Biochemist: The target is the Veg protein from Streptococcus: MSDAFSDVAKMKEIKEGIRTHEGHIVELTLENGRKREKNKQGRIIEVYQSLFIVEFEDPNNTYVESYTYSDILTEKILIHYLD

The starting binder is a nanobody, numbered sequentially along its chain: QVQLVESGGGLVQAGGSLRLSCTASGYASSINRFAWYRQAPGKERELVAAINSDGRATYADSVKGRFTISRDNTKNTVSLQMDSLKPEDTAVYYCNAIIVDFPRPPPSSFWGQGTQVTVSS

Structure prediction before any mutation:
Amino acid sequence: MSDAFSDVAKMKEIKEGIRTHEGHIVELTLENGRKREKNKQGRIIEVYQSLFIVEFEDPNNTYVESYTYSDILTEKILIHYLD
Amino acid sequence: QVQLVESGGGLVQAGGSLRLSCTASGYASSINRFAWYRQAPGKERELVAAINSDGRATYADSVKGRFTISRDNTKNTVSLQMDSLKPEDTAVYYCNAIIVDFPRPPPSSFWGQGTQVTVSS
Repeated sequence: MSDAFSDVAKMKEIKEGIRTHEGHIVELTLENGRKREKNKQGRIIEVYQSLFIVEFEDPNNTYVESYTYSDILTEKILIHYLD
Repeated sequence: QVQLVESGGGLVQAGGSLRLSCTASGYASSINRFAWYRQAPGKERELVAAINSDGRATYADSVKGRFTISRDNTKNTVSLQMDSLKPEDTAVYYCNAIIVDFPRPPPSSFWGQGTQVTVSS
């Protein structure tokens, strides 16, 4: 099976994984080229066709970020489902 | 700019009920998600309930079967019906709204000022 077919299958698995974990806590490791990566935990709060939203908490603050499924496919972010 | 105004908090005896309300005002055309969070003294803020634009609701385990979240999209209002209240439900309750302006992320998150709920034994 060609790499193109493997990427389509991986993207489908990524989208289904995110969809089935809406409302659940995840751990993200952010790969940003020259930047040191940090693990952070957040909750998947909304899932859309092209992106999903994760809510993170700092002490005394809550913020949101969006990510694309391509970010997971290309390993710009690494995701672990914690619950 | 979106502003969230909560109402409906107060003092109630255990076993009683309260209904919280939160109205989003401003220039937002669509609210993608409403949520209620709460924070008791000395504890971290926790998600209580959330409802997305298609009406799907989620609840913390500690409130399932007792609390009901609902929204009125024509008024951009979210409500939390709280039944069978317990002293451990005592907290400041915060309304939260998420707006996603497709196709142009990032999302915007807005918070209300909080409303006190106190449940006496």

Where do they meet?

Structural biologist: On the target's strands, around hydrophobic I45, I53 and V64 and acidic E46 and E55, and on loops bearing E22, Y48 and L51. The binder's CDR3 supplies most of the packing. Both the structures and the binding outcomes are computed, not measured. Each design is compared with its parent, the best so far.

Biochemist: What does R33F+F102W do? In CDR1, R33 rests on target I45 and E46; in CDR3, F102 lies against target Y48 and L51.

Structural biologist: It ranks worse, with no reliable pose. Losing a positive charge beside the acid or oversizing the aromatic ring could each be responsible.

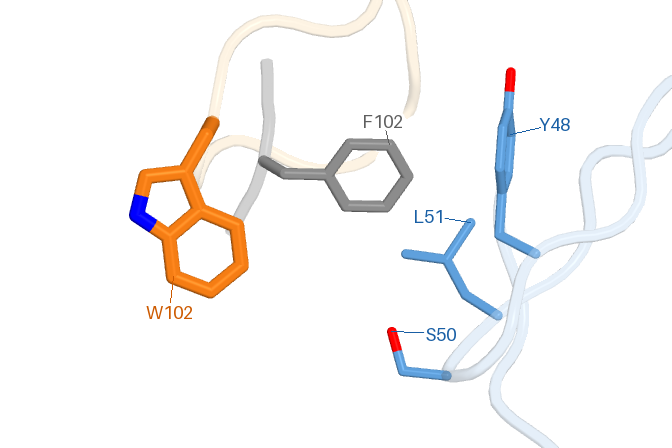
F102W overlaid on the parent's pose near target Y48, S50 and L51, with the old side chain gray, the new orange and target residues blue. Dashes in these pictures mark polar contacts in a single prediction; the discussion ignores those that don't recur across predictions.

Biochemist: And N52S+P105H? N52 in CDR2 grazes target E22 and E46, and P105 in CDR3 touches target L51.

Structural biologist: The pair is predicted to be helpful and becomes the parent. S52 hydrogen-bonds to target E46, while H105 has no steady partner. Binder F102 trades target Y48 for T68. The short hydroxyl may suit the acid, but neither edit is tested alone.

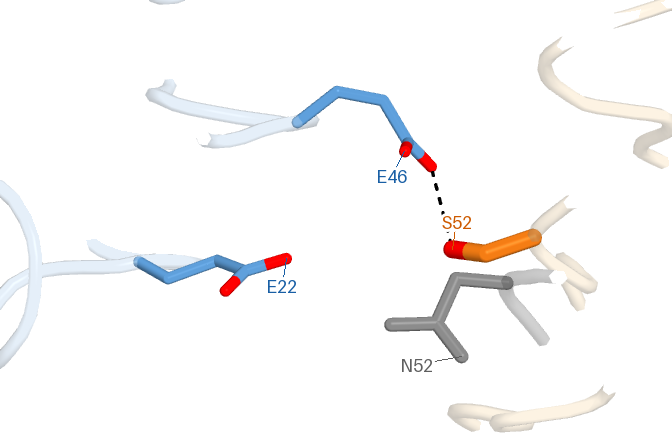
N52S beside target E22 and E46.

Biochemist: What about V100T+P107N in CDR3? V100 contacts target I53, and P107 covers target I53, V64, E65 and S66.

Structural biologist: It scores far below the parent, and its placement is uncertain. Both edits put polar groups against a hydrophobic patch, probably a poor match.

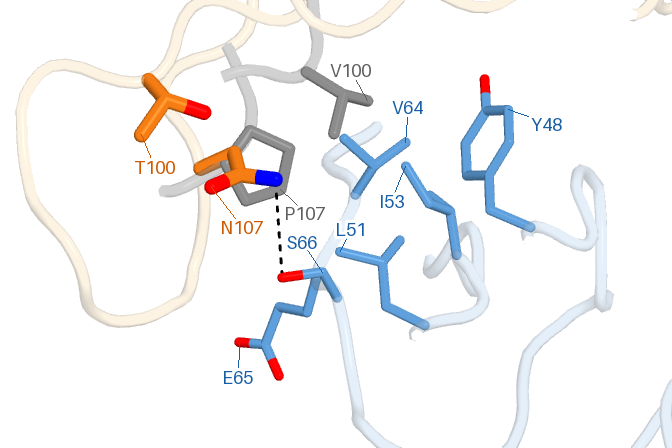
V100T+P107N near target I53, V64, E65 and S66.

Biochemist: How does N32I+R56K fare? N32 in CDR1 hydrogen-bonds to target Y48, and R56 in CDR2 forms a salt bridge with target E22.

Structural biologist: It comes out far behind in the prediction, without a dependable pose. Isoleucine's side chain cannot hydrogen-bond, and lysine keeps the charge with less reach. Either might matter.

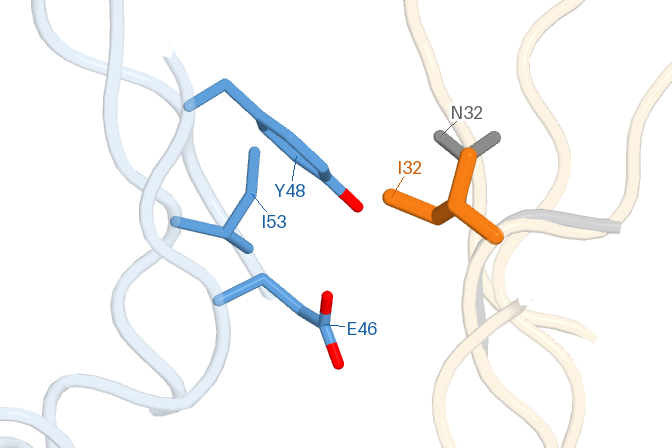
N32I overlaid on the parent's pose near target E46, Y48 and I53.

Biochemist: And I98L? This CDR3 isoleucine sits against target I45 and V64.

Structural biologist: It is predicted to strengthen binding greatly and is carried forward. Leucine keeps both contacts and adds target E46 and I53. It branches farther from the backbone, which apparently lets the same volume fit the patch better.

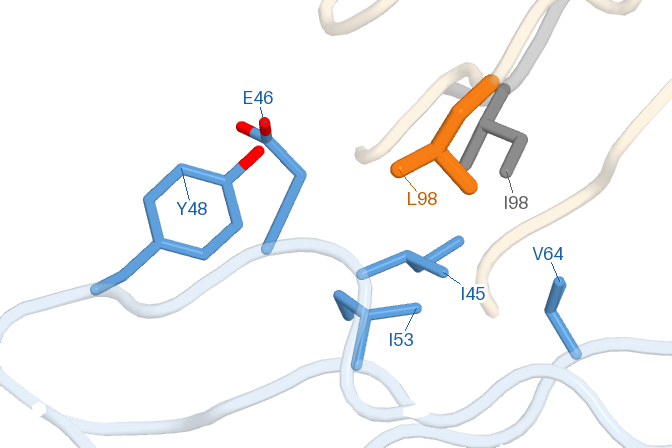
I98L among target I45, E46, I53 and V64.

Biochemist: What happens with P107V, where proline spans target I53 and V64 through S66?

Structural biologist: It ranks worse. Valine touches the same residues, and binder H105 even gains packing on target L51 and a backbone hydrogen bond to target S66. The contacts don't explain the drop; perhaps proline's rigidity helps shape the loop.

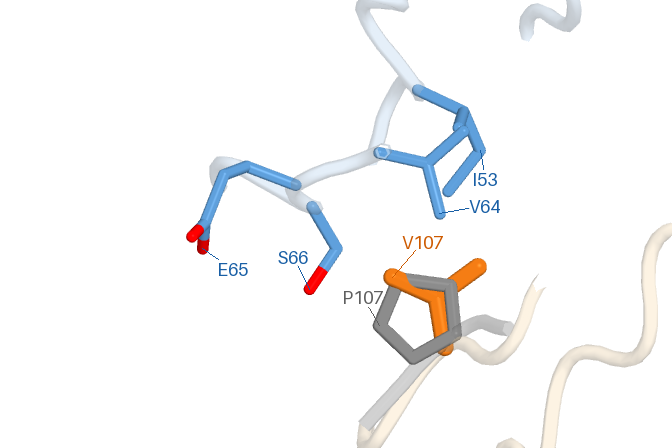
P107V against target I53, V64, E65 and S66.

Biochemist: And L98F, replacing the leucine that touches target I45, E46, I53 and V64?

Structural biologist: It is predicted to be very harmful, and no convincing pose emerges. The ring is hydrophobic but probably too bulky for the space.

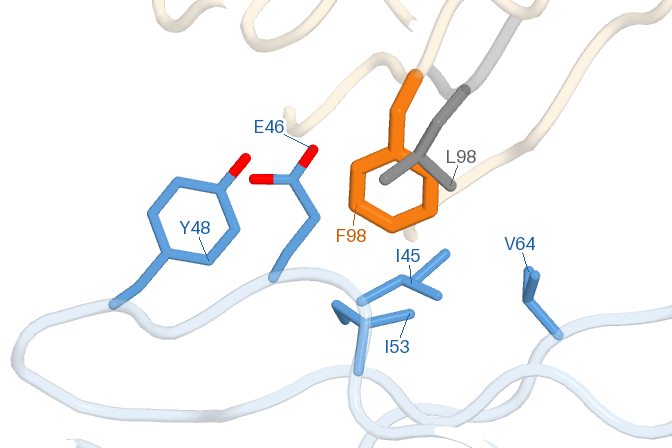
L98F near target I45, E46, I53 and V64.

Biochemist: What about R33G+S52N? Both parent residues contact target E46, and R33 also touches target I45.

Structural biologist: It scores far below the parent, with no trustworthy pose. Glycine removes the arginine side chain, and asparagine replaces the hydrogen-bonding hydroxyl, so the acid may lose two partners at once.

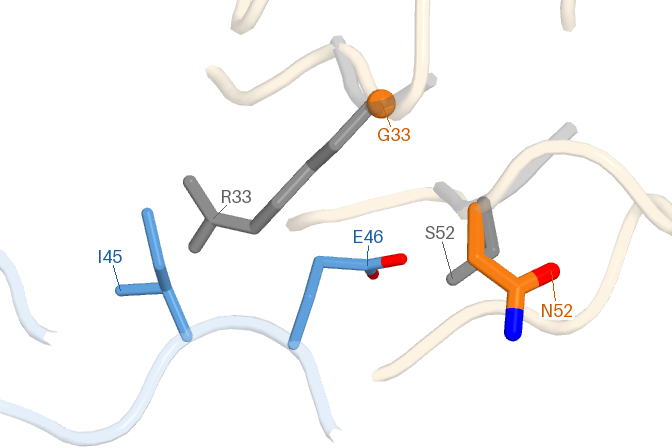
R33G+S52N overlaid on the parent's pose beside target I45 and E46.

Biochemist: And S52T+L98K? S52 hydrogen-bonds to target E46, and L98 occupies the hydrophobic patch.

Structural biologist: It falls far behind in the prediction, and the pose is unresolved. Burying lysine's charge is a plausible cost, though threonine's extra methyl could also interfere.

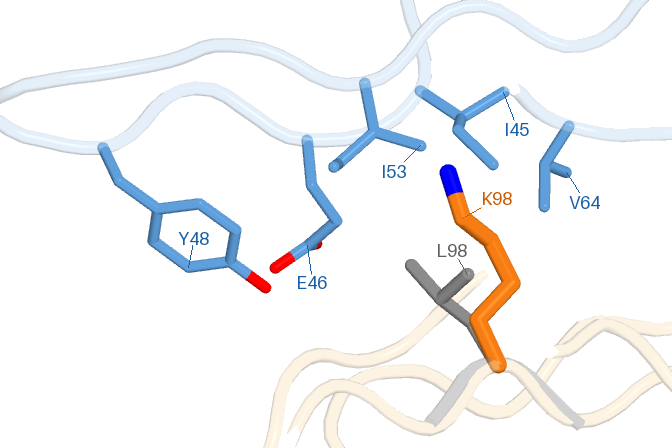
L98K overlaid on the parent's pose near target I45, E46, I53 and V64.

Biochemist: What does P107N do alone, at the proline lying over target I53 and V64?

Structural biologist: It ranks far worse and cannot be placed reliably. Valine here retains a pose, so asparagine may pay twice, giving up both rigidity and nonpolar packing. This edit could account for the V100T+P107N result, leaving V100T unjudged.

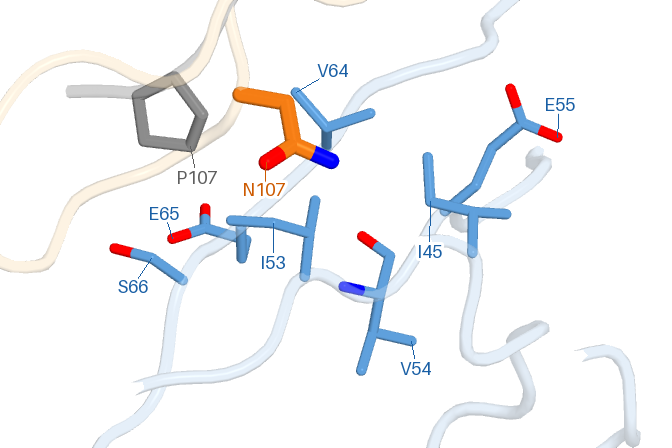
P107N overlaid on the parent's pose near target I53, V64, E65 and S66.

Biochemist: How about N96R? This CDR3 asparagine only brushes target E55.

Structural biologist: It is predicted to weaken binding sharply. Yet R96 packs against E55 and forms a salt bridge with it, and binder R33 gains another with target E46. These contacts don't explain the loss, though crowding or the cost of stripping water from the charges might.

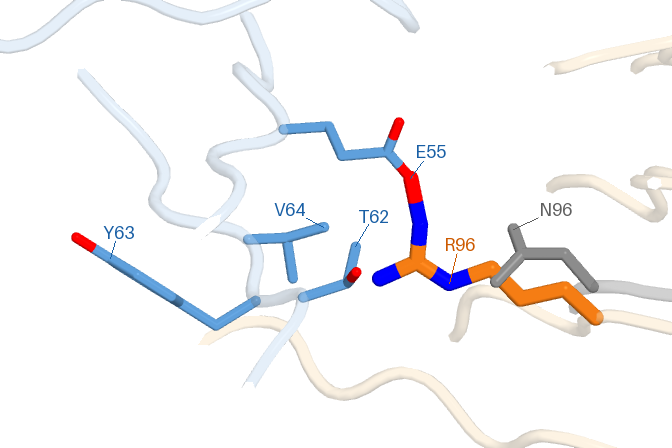
N96R near target E55, T62, Y63 and V64.

Biochemist: And L98I+S109D? L98 sits on the patch, and S109 in CDR3 touches target V64.

Structural biologist: It scores far below the parent, with an uncertain pose. Isoleucine undoes an earlier large gain, and aspartate beside a hydrophobic residue on an acidic face may add to the cost.

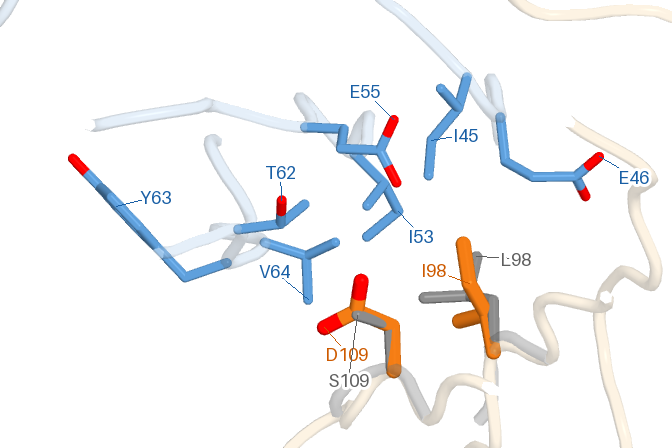
L98I+S109D overlaid on the parent's pose near target I45, I53, E55 and V64.

Biochemist: What about L98P, again at the leucine against target I45, E46, I53 and V64?

Structural biologist: It is predicted to be very harmful, leaving no credible pose. Proline has less reach and lacks a backbone NH, so it could disturb both the packing and the base of CDR3.

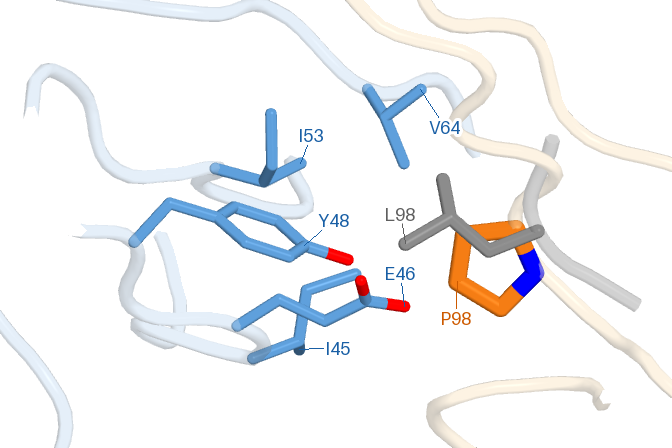
L98P near target I45, E46, I53 and V64.

Biochemist: And L98D+F102I? L98 covers the patch, while F102 rests on target L51.

Structural biologist: It ranks far worse, with no settled pose. Aspartate puts a negative charge among hydrophobic residues and near target E46, a likely penalty. The effect of losing the aromatic ring can't be separated out.

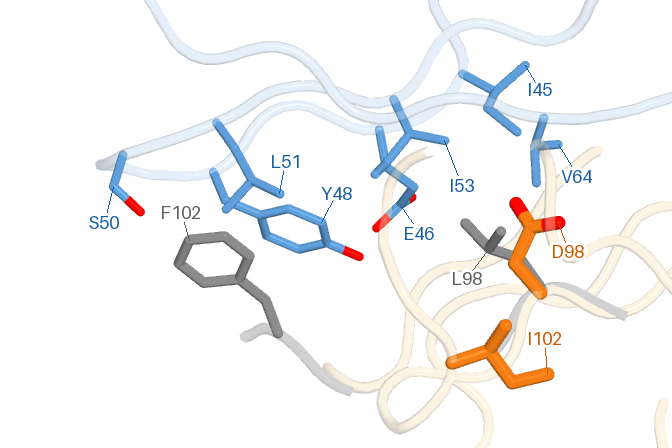
L98D+F102I overlaid on the parent's pose near target I45, E46, L51 and I53.

Biochemist: What does S53L+P106T do? Neither S53 in CDR2 nor P106 in CDR3 makes steady contact with the target.

Structural biologist: It comes out ahead in the prediction and becomes the parent. Binder L53 still has no steady partner, and T106 just skims target S66. Elsewhere, binder F102 regains target Y48, and H105 packs on target L51 and makes a backbone hydrogen bond to target S66, while binder N32 loses its bond to Y48. The loops may settle differently, but neither edit can take the credit alone.

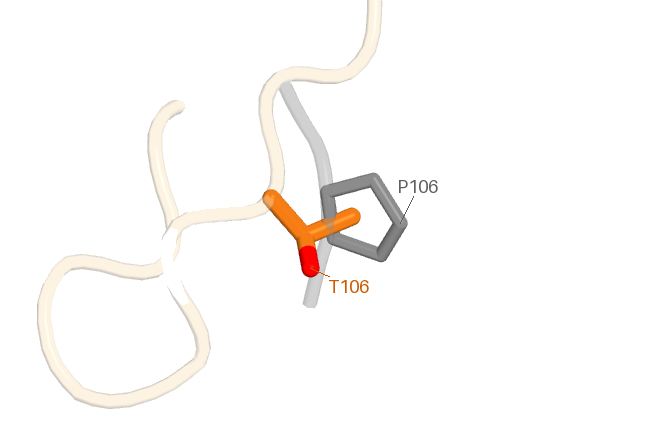
P106T, with no target residue close enough to be drawn.

Biochemist: And S52Y, at the serine hydrogen-bonded to target E46?

Structural biologist: It scores far below the parent and lacks a reliable pose. Tyrosine keeps a hydroxyl but carries it on a large ring, probably overshooting the acid and crowding the site.

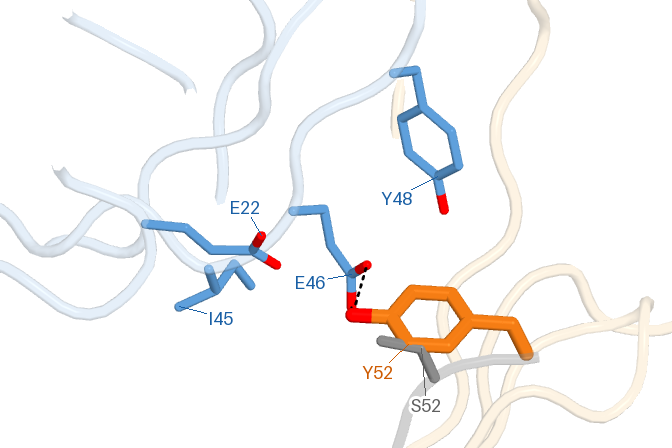
S52Y near target E22, I45, E46 and Y48.

Biochemist: What about L98W+F102M? L98 now touches target E46, I53 and V64, and F102 touches target Y48 and L51.

Structural biologist: It is predicted to weaken binding greatly, and the pose is in doubt. Tryptophan probably overfills the space, as phenylalanine seems to, though methionine's lack of a ring may contribute.

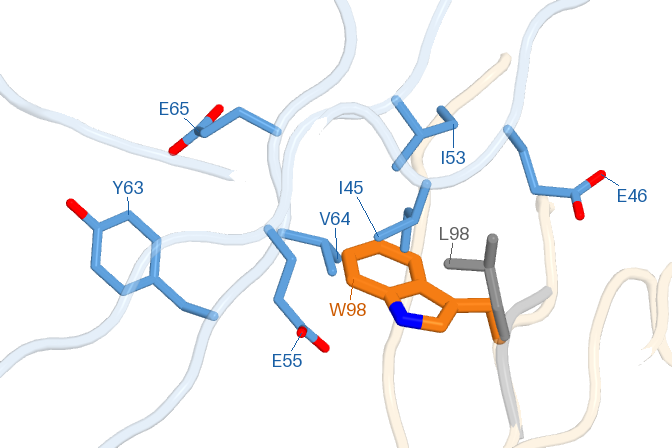
L98W overlaid on the parent's pose near target I45, E46, I53 and V64.

Biochemist: Which design is best overall?

Structural biologist: The one carrying N52S+S53L+I98L+P105H+P106T. It ranks far better than the start and has a confidently predicted interface: QVQLVESGGGLVQAGGSLRLSCTASGYASSINRFAWYRQAPGKERELVAAISLDGRATYADSVKGRFTISRDNTKNTVSLQMDSLKPEDTAVYYCNALIVDFPRHTPSSFWGQGTQVTVSS

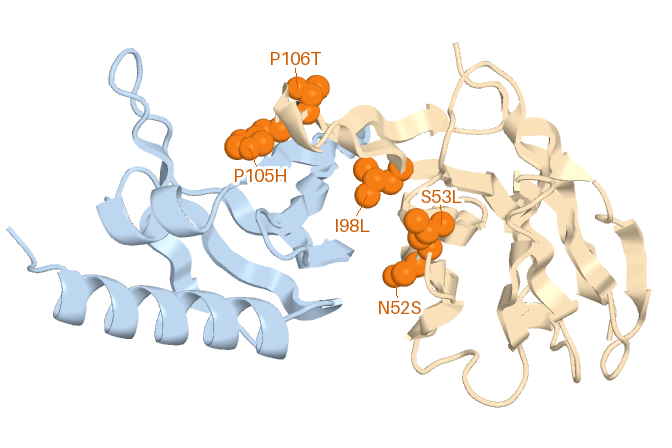
The whole final complex, with the target pale blue, the binder pale orange and side chains that differ from the start as orange spheres.

Biochemist: So what does this target want from a binder?

Structural biologist: The predictions favor closely fitted nonpolar side chains over target I53 and V64. The clearest preferences are leucine at binder position 98 and proline at 107. Binder V100 extends that packing, and F102 and H105 cover target L51, although edits at those positions never come alone.

Around this core, they favor small polar S52 and long, positive R33 at target E46, and they keep R56 paired with target E22, with most of that evidence coming from paired edits. The binder's framework adds contacts that no edit tests: Y37 with target E55, and R45 and W111 with target T62.

They argue against aromatic bulk, proline or charge at binder position 98, against replacing P107, and against a large ring at 52. They also disfavor arginine at 96, despite its salt bridge: on this surface, more contacts don't guarantee better predicted binding.